# Designing a minibinder for a GCN5-related N-acetyltransferase

The target is a GCN5-related N-acetyltransferase from Pseudomonadota.

Target sequence: MSIQTLIEDYLTMTRDIMPKMALEFSNNWPVKYDHCFQRIVLDSVCQGVWYKSINRPAYKHLNHAQAITAVKLCNEIIAGKVDLSQLNQQSLTWRGKR

Starting 80-residue minibinder: NEKLKIFKRYEKIFELLLGMFKKGKSSNASRRLMEYLFKELSGSKKTAKIASKFAKAKDYKALKKFFKEQIKEYKKEIKQ

Predicted complex (target, then binder):
């Protein structure tokens, strides 16, 4: 799958699908805005604060492996195979906020 | 029970995606997400490809019927 296709999927899932799920589902997600989902996903991909590894804006600077990992994680978040609250907690911990 | 929560989640996600498709907001990204979910539900890439064919043909009636059939089969695997 091309990097352009992977980026398209990552953006659609974080900007459109996940925010709609947060608003329309009673899923007890800790965040609801696109930039929050993007923070959580990218921090997990980087295993740390993403902008220490990836230039802003992130979607223009993901390499192929990072884009694959981001899309895989987005799919798993949407399907409920991973705990978004735990991912959010880890992101905040890396950032010194928890 | 956790399996029932998974069913309800997939049903809600499918209705969300189907609504987007019917409004003409279909994208290759949304279609690929639907394929992923069918594969996770059925354990079969063949099921995901069938769903994709219905979505590409814009046959949303067949797509919805096919999804309901897959949910029904999965529910049969759960002891009542």
């Amino acid at each position: 799958m091309s990097i352009q296709t992977l980026i398209e999927d990552y953006l659609t899932m974080t900007r459109d699908i996940m925010p709609k799920m947060a608003l329309e589902f009673s899923n007890n997600w800790p965040v609801k805005y696109d930039h929050c989902f993007q923070r959580i996903v990218l921090d997990s991909v980087c295993q740390g604060v993403w902008y220490k590894s990836i230039n802003r804006p992130a979607y223009k600077h993901l390499n192929h492996a990072q884009a694959i990992t981001a899309v895989k994680l987005c799919n798993e978040i949407i399907a409920g195979k991973v705990d978004l609250s735990q991912l959010n907690q880890q992101s905040l911990t890396w950032r010194g906020k928890r | 029970n956790e399996k029932l929560k998974i069913f309800k989640r997939y049903e809600k996600i499918f209705e969300l995606l189907l609504g987007m498709f019917k409004k003409g907001k279909s994208s290759n990204a949304s279609r690929r997400l639907m394929e992923y979910l069918f594969k996770e539900l059925s354990g079969s890439k063949k099921t995901a490809k069938i769903a994709s064919k219905f979505a590409k043909a814009k046959d949303y009636k067949a797509l919805k019927k096919f999804f309901k059939e897959q949910i029904k089969e999965y529910k049969k695997e759960i002891k009542q």

All structures and binding outcomes here are computed predictions, not laboratory measurements.

1. What does L33Y do in the binder's second helix? Predicted affinity falls relative to the starting design. Leucine rests against target I17 and I78; tyrosine keeps both and also reaches target M13 and N75, while contacts along the binder's first helix shift. The larger, more polar side chain may fit this hydrophobic patch less comfortably despite touching more of it.

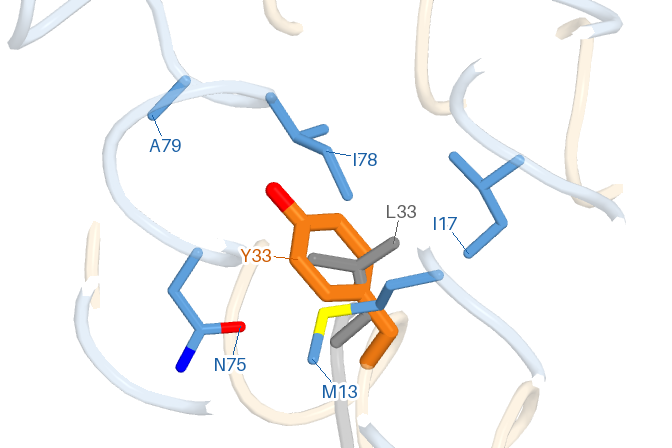
L33Y, with the old side chain in gray, the new one in orange, and target M13, I17, N75, I78 and A79 in blue. Each close-up shows one of several predicted models, with close polar atoms joined by dashes; the text counts only contacts that most of the models share.

2. How do K25E in the binder's loop and L37K in its second helix fare together? The mutant scores below the starting design. K25E removes a positive charge near target K20 but forms no salt bridge. L37K trades a nonpolar contact with target A79 for a hydrogen bond to the backbone of target N75. Partly burying a lysine may cost more than that bond returns, though either substitution could be responsible.

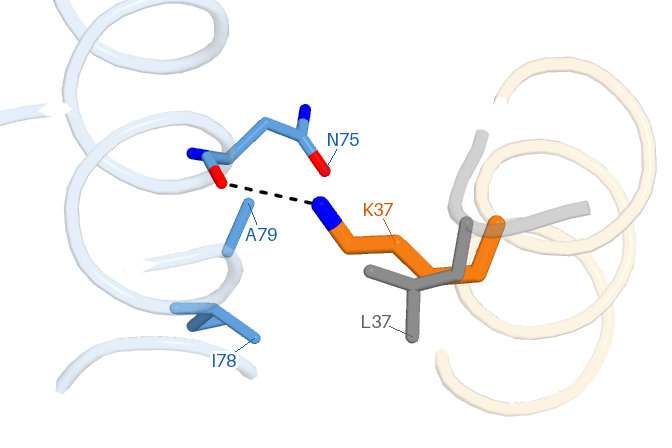
L37K beside target N75, I78 and A79.

3. What about L16E in the first helix? The modelled interaction gets much weaker. Leucine lies against target K20, and glutamate adds a salt bridge to it, but also brings a negative charge close to target E24. Binder R32 loses its salt bridge to target E8 as well. Repulsion and lost hydrophobic surface probably outweigh the new pairing.

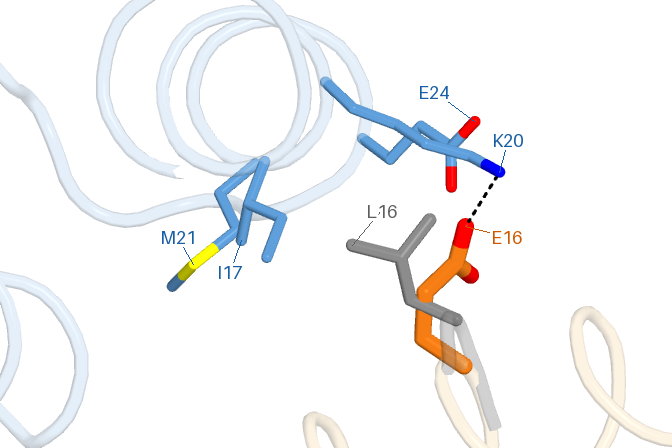
L16E among target I17, K20, M21 and E24.

4. Does S27T in the loop make a difference? Predicted affinity rises, and this mutant becomes the best design so far, so T27 carries forward. Serine only grazes target T12, and threonine has no lasting target contact, although neighboring binder S26 now settles against T12. The contacts do not clearly explain the gain; the branched threonine may favor a useful loop shape.

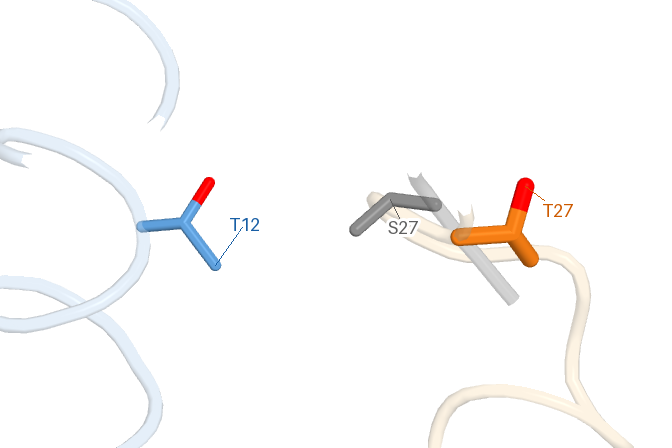
S27T near target T12.

5. What follows from Y36S in the second helix? The mutant scores far below the best design so far. Tyrosine lies against target N75, whereas the much shorter serine makes no consistent contact. Several contacts elsewhere go too, including a salt bridge between binder K25 and target D16. The broad ring seems to help seat this helix.

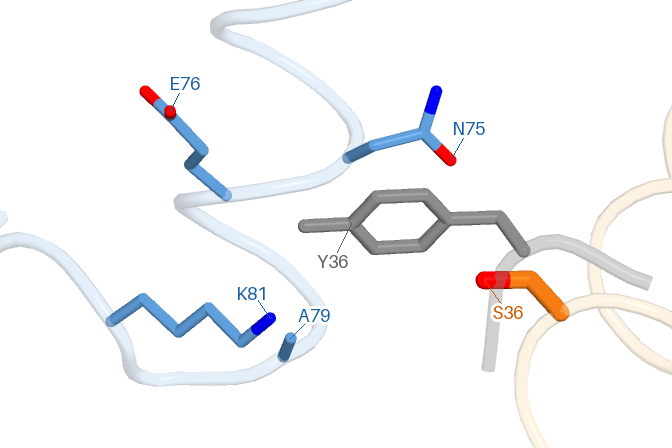
Y36S with target N75, E76, A79 and K81.

6. How does the first helix take L16D? Predicted affinity falls sharply. In the best design so far, leucine touches target I17, K20 and F25. The mutant cannot be placed reliably on the target, so its contacts are unknown. As with glutamate, an acid is probably a poor substitute for a side chain that covers nonpolar surface.

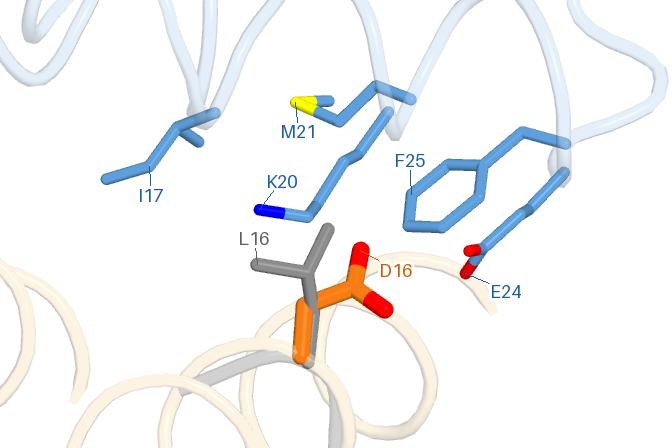
L16D, overlaid on the earlier design's pose, with target I17, K20, M21, E24 and F25.

7. What happens with L16F and M20E, both in the first helix? Predicted affinity is about level, and neither is kept. Phenylalanine retains target K20 and F25 but exchanges I17 for E24. Binder M20 only brushes target T12, D16 and K20, while glutamate forms a salt bridge with that lysine. Binder R9 loses its hydrogen bond to the backbone of target I77, so gains and losses may cancel.

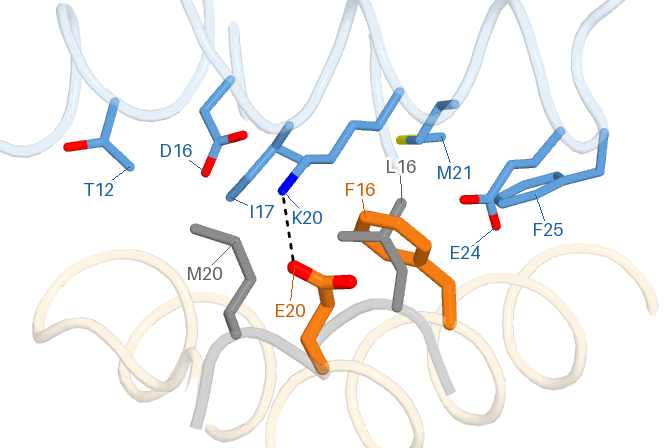
L16F and M20E facing target residues including D16, I17, K20, E24 and F25.

8. And M20E alone? The modelled interaction is essentially unchanged, so methionine stays. Glutamate again pairs with target K20, but the bridge from binder K25 to target D16 disappears. One ion pair may simply replace another, and exposed salt bridges often add little because water already solvates both partners well.

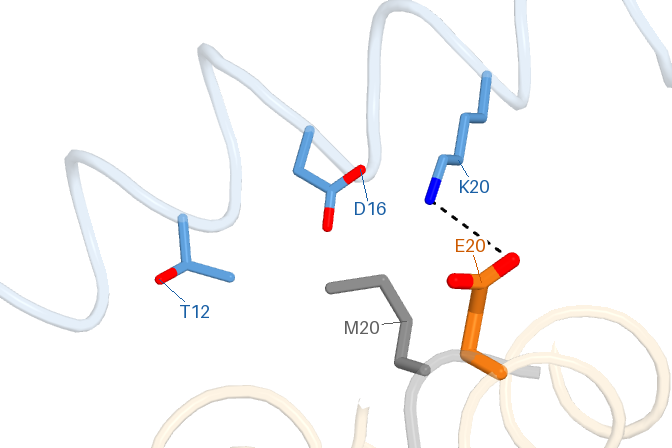
M20E beside target T12, D16 and K20.

9. What if M20E comes with I6L, early in the first helix? The mutant scores about the same as the best design so far and is set aside. Isoleucine has no persistent target contact, while leucine reaches target G80. Glutamate repeats its exchange of salt bridges. The added contact brings no evident benefit in this pairing.

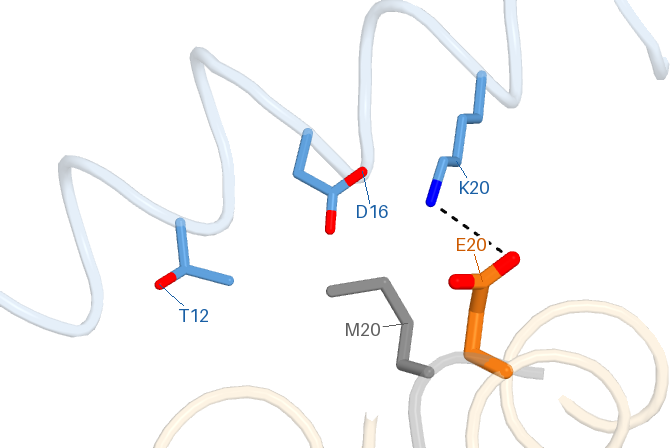
M20E in the double mutant, with target T12, D16 and K20.

10. How do R9M and K12L affect the first helix? The modelled interaction gets weaker. Arginine donates hydrogen bonds to the backbone of target I77 and I78 and lies against A79 and G80. Methionine gives these up and touches target F25, which binder position 12 contacts as either lysine or leucine. The lost hydrogen bonds are a plausible cause, though neither substitution is tested alone.

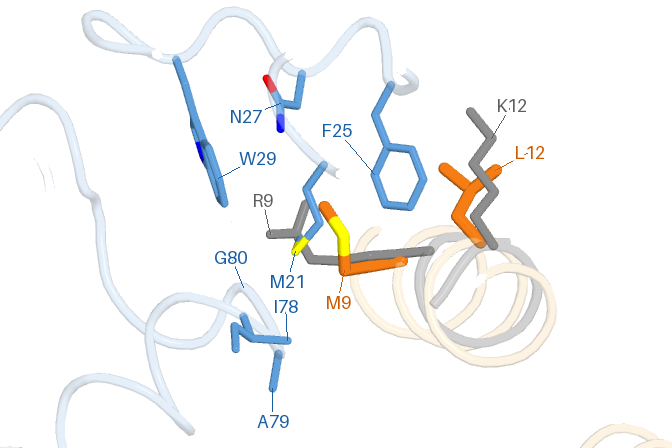
R9M and K12L with target residues including F25, I78, A79 and G80.

11. What comes of L17A in the first helix with E40F in the second? Predicted affinity falls. Alanine loses leucine's faint contact with target I17. Phenylalanine still lies against target K81 but cannot reproduce glutamate's salt bridge. That lost charge pairing may matter, as may the smaller side chain at binder position 17.

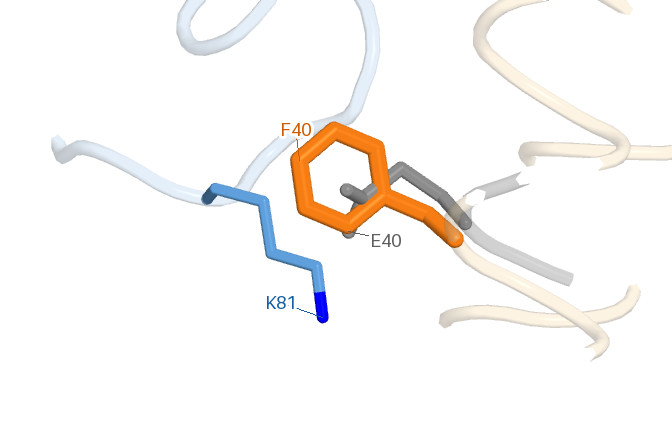
E40F next to target K81.

12. Where does Y36H leave the design? It scores below the best design so far. Histidine keeps tyrosine's contact between the second helix and target N75, yet the same contacts elsewhere vanish as with serine. The drop is smaller than for Y36S, suggesting that a ring helps here and that tyrosine's larger one fits better.

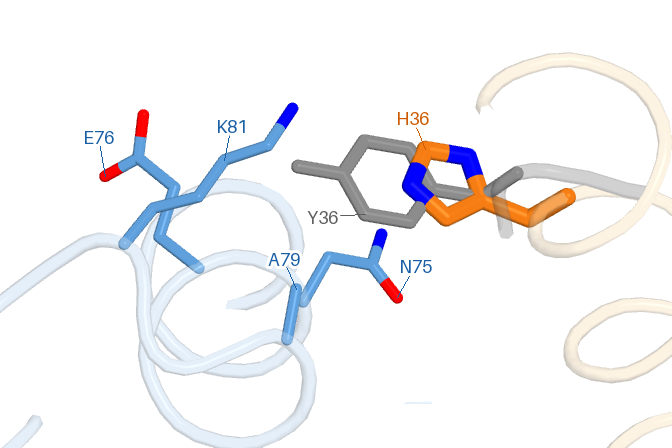
Y36H alongside target N75, E76, A79 and K81.

13. What is the effect of L37F in the second helix? Predicted affinity holds roughly steady, and leucine stays. Phenylalanine keeps the contact with target A79 and extends to I78, while binder I13 loses touch with target M21. There appears to be room for a larger hydrophobic residue, but little reward.

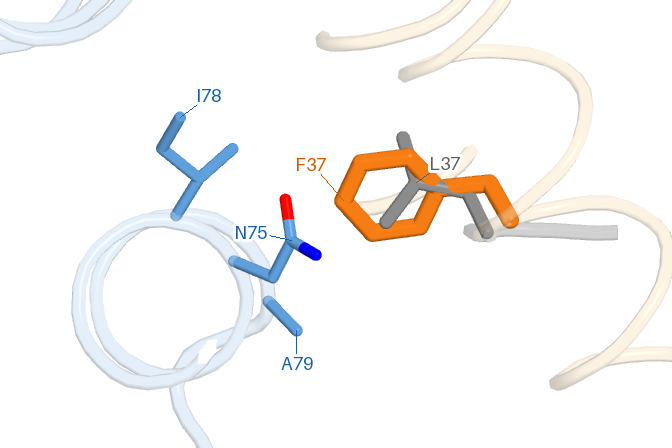
L37F with target N75, I78 and A79.

14. How does I13W play out in the first helix? The modelled interaction becomes far weaker. Tryptophan keeps isoleucine's contacts with target M21, F25 and I78 and adds a hydrogen bond to the I78 backbone. However, binder R9 loses both its bonds to the target backbone, and binder Y10 leaves target A79. The bulky ring probably displaces its neighbors.

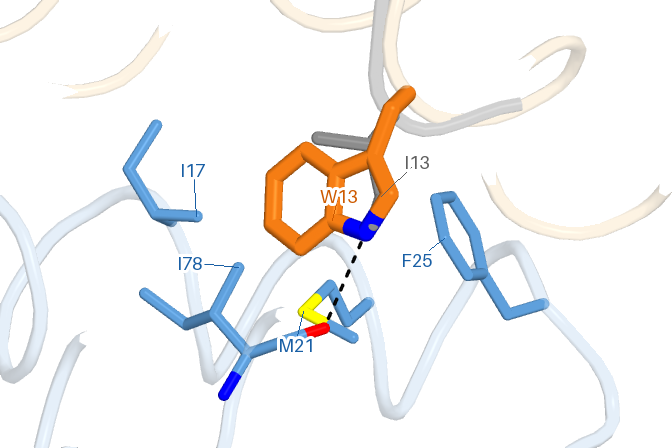
I13W among target I17, M21, F25 and I78.

15. What about L16F in the first helix with E40Q in the second? Predicted affinity falls. Phenylalanine keeps target I17 and K20 but loses F25, and glutamine replaces the salt bridge to target K81 with a hydrogen bond. Since L16F is tolerated alongside M20E, suspicion leans toward the lost charge, although this pair cannot settle the matter.

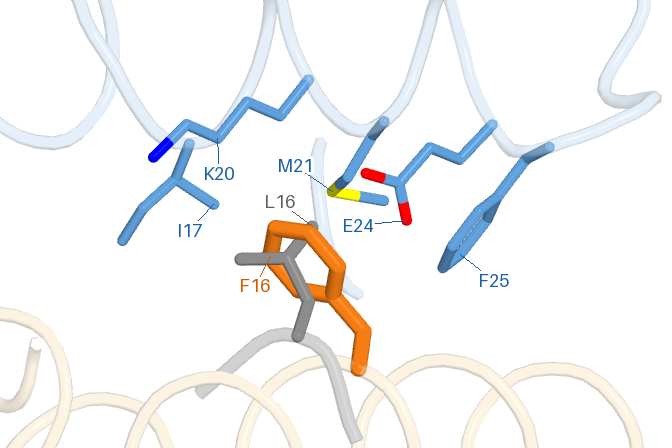
L16F with target I17, K20, M21, E24 and F25.

16. Does M20I change anything in the first helix? The mutant scores about level with the best design so far and is not kept. Methionine skims target T12, D16 and K20, and isoleucine sits just as lightly by target D16, I17 and K20. Together with M20E, this suggests a tolerant position.

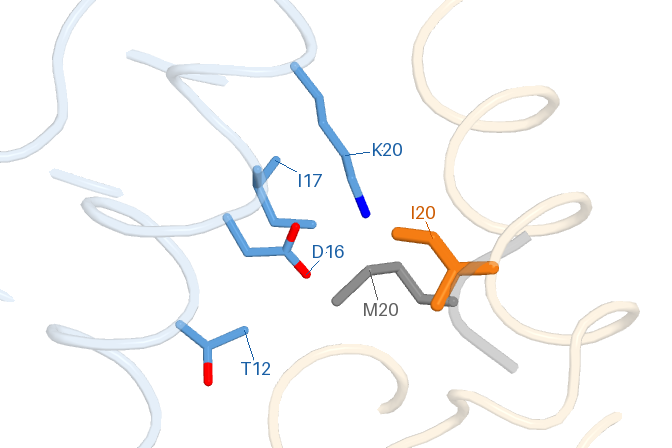
M20I near target T12, D16, I17 and K20.

17. What results from I13V in the first helix and A29H in the second? Predicted affinity falls steeply. Valine keeps target F25 and I78 but no longer reaches M21. Histidine retains alanine's contacts with target D9 and T12 and adds M13, while binder R32 loses target T5. Histidine may crowd a close approach between helices, but this mutant alone cannot assign the cause.

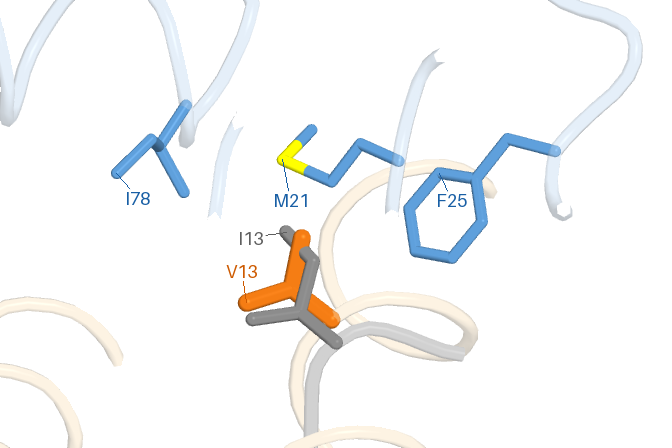
I13V beside target M21, F25 and I78.

18. How does I13V fare with R9Q, one helical turn away? The modelled interaction gets stronger, and both substitutions join T27 in the best design so far. Glutamine keeps arginine's hydrogen bond to the backbone of target I78 and its contacts with A79 and G80, losing the bond to I77. Valine again touches target F25 and I78 without M21. The two smaller side chains may fit well together, though neither can be credited alone. The result also points to A29H as the likelier problem in the previous mutant.

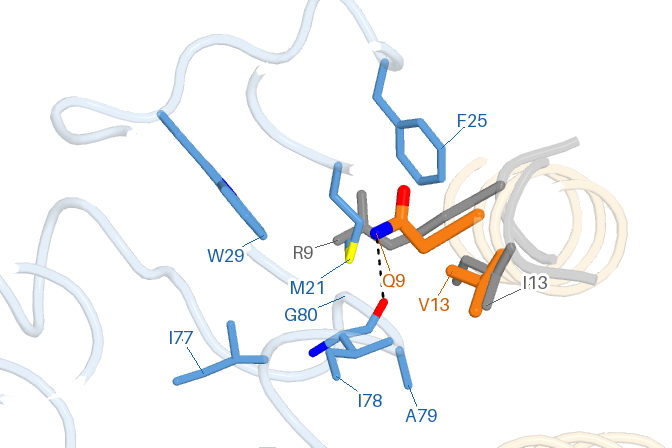
R9Q and I13V with target residues including M21, F25, I77, I78, A79 and G80.

19. What do Y10I in the first helix and L33W in the second do? The mutant scores far below the best design so far. Isoleucine nearly loses tyrosine's contact with target A79. Tryptophan keeps leucine's contacts with target I17 and I78, adds M13 and donates a hydrogen bond to N75, while binder M20 loses target I17. Excess bulk at binder position 33 would echo L33Y, but Y10I may contribute too.

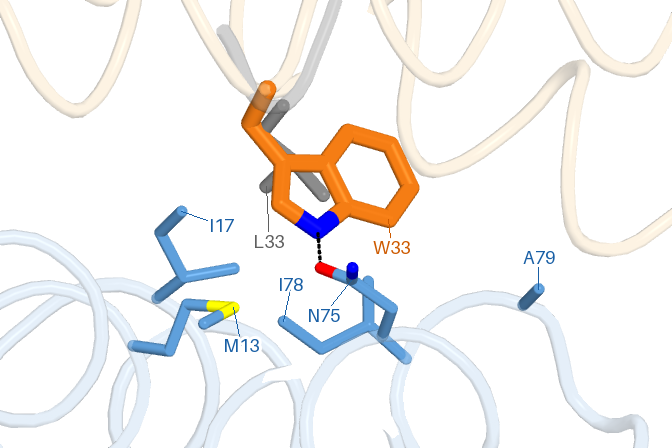
L33W among target M13, I17, N75, I78 and A79.

The best design overall is mutant 18, which carries R9Q, I13V and S27T. Its predicted affinity is above that of the start, and its interface is modelled with confidence.

Final sequence: NEKLKIFKQYEKVFELLLGMFKKGKSTNASRRLMEYLFKELSGSKKTAKIASKFAKAKDYKALKKFFKEQIKEYKKEIKQ

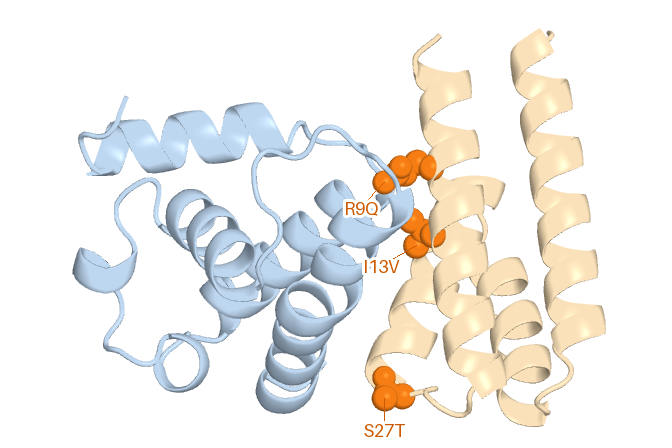
The final complex, with the target in pale blue, the binder in pale orange and the side chains that differ from the start as orange spheres.

For this target, the predictions favor a core of moderately sized hydrophobic side chains: binder V13 against target F25 and I78, binder L16 against target K20 and F25, and binder L33 against target I17 and I78. Beside that core, they favor a hydrogen bond donor at binder position 9 for the backbone of target I78, with glutamine paired with V13 doing best.

Around the edges, the preferred design keeps tyrosines at binder positions 10 and 36, against target A79 and N75 respectively, with more direct evidence for Y36. A small residue at binder position 29 sits near target D9 and T12, and threonine is favored at loop position 27. Charges are complementary: binder E40 pairs with target K81, and binder R32, which is never varied, pairs with target E8 and D9.

The predictions argue against acids at binder position 16, tryptophan at 13, large aromatics at 33 and smaller side chains at 36. Less certainly, since the evidence comes from double mutants, they disfavor histidine at 29, lysine at 37, and losing the donor at 9 or the charge at 40. Extra contacts alone are a poor guide here: the predictions favor side chains that fit without unsettling their neighbors.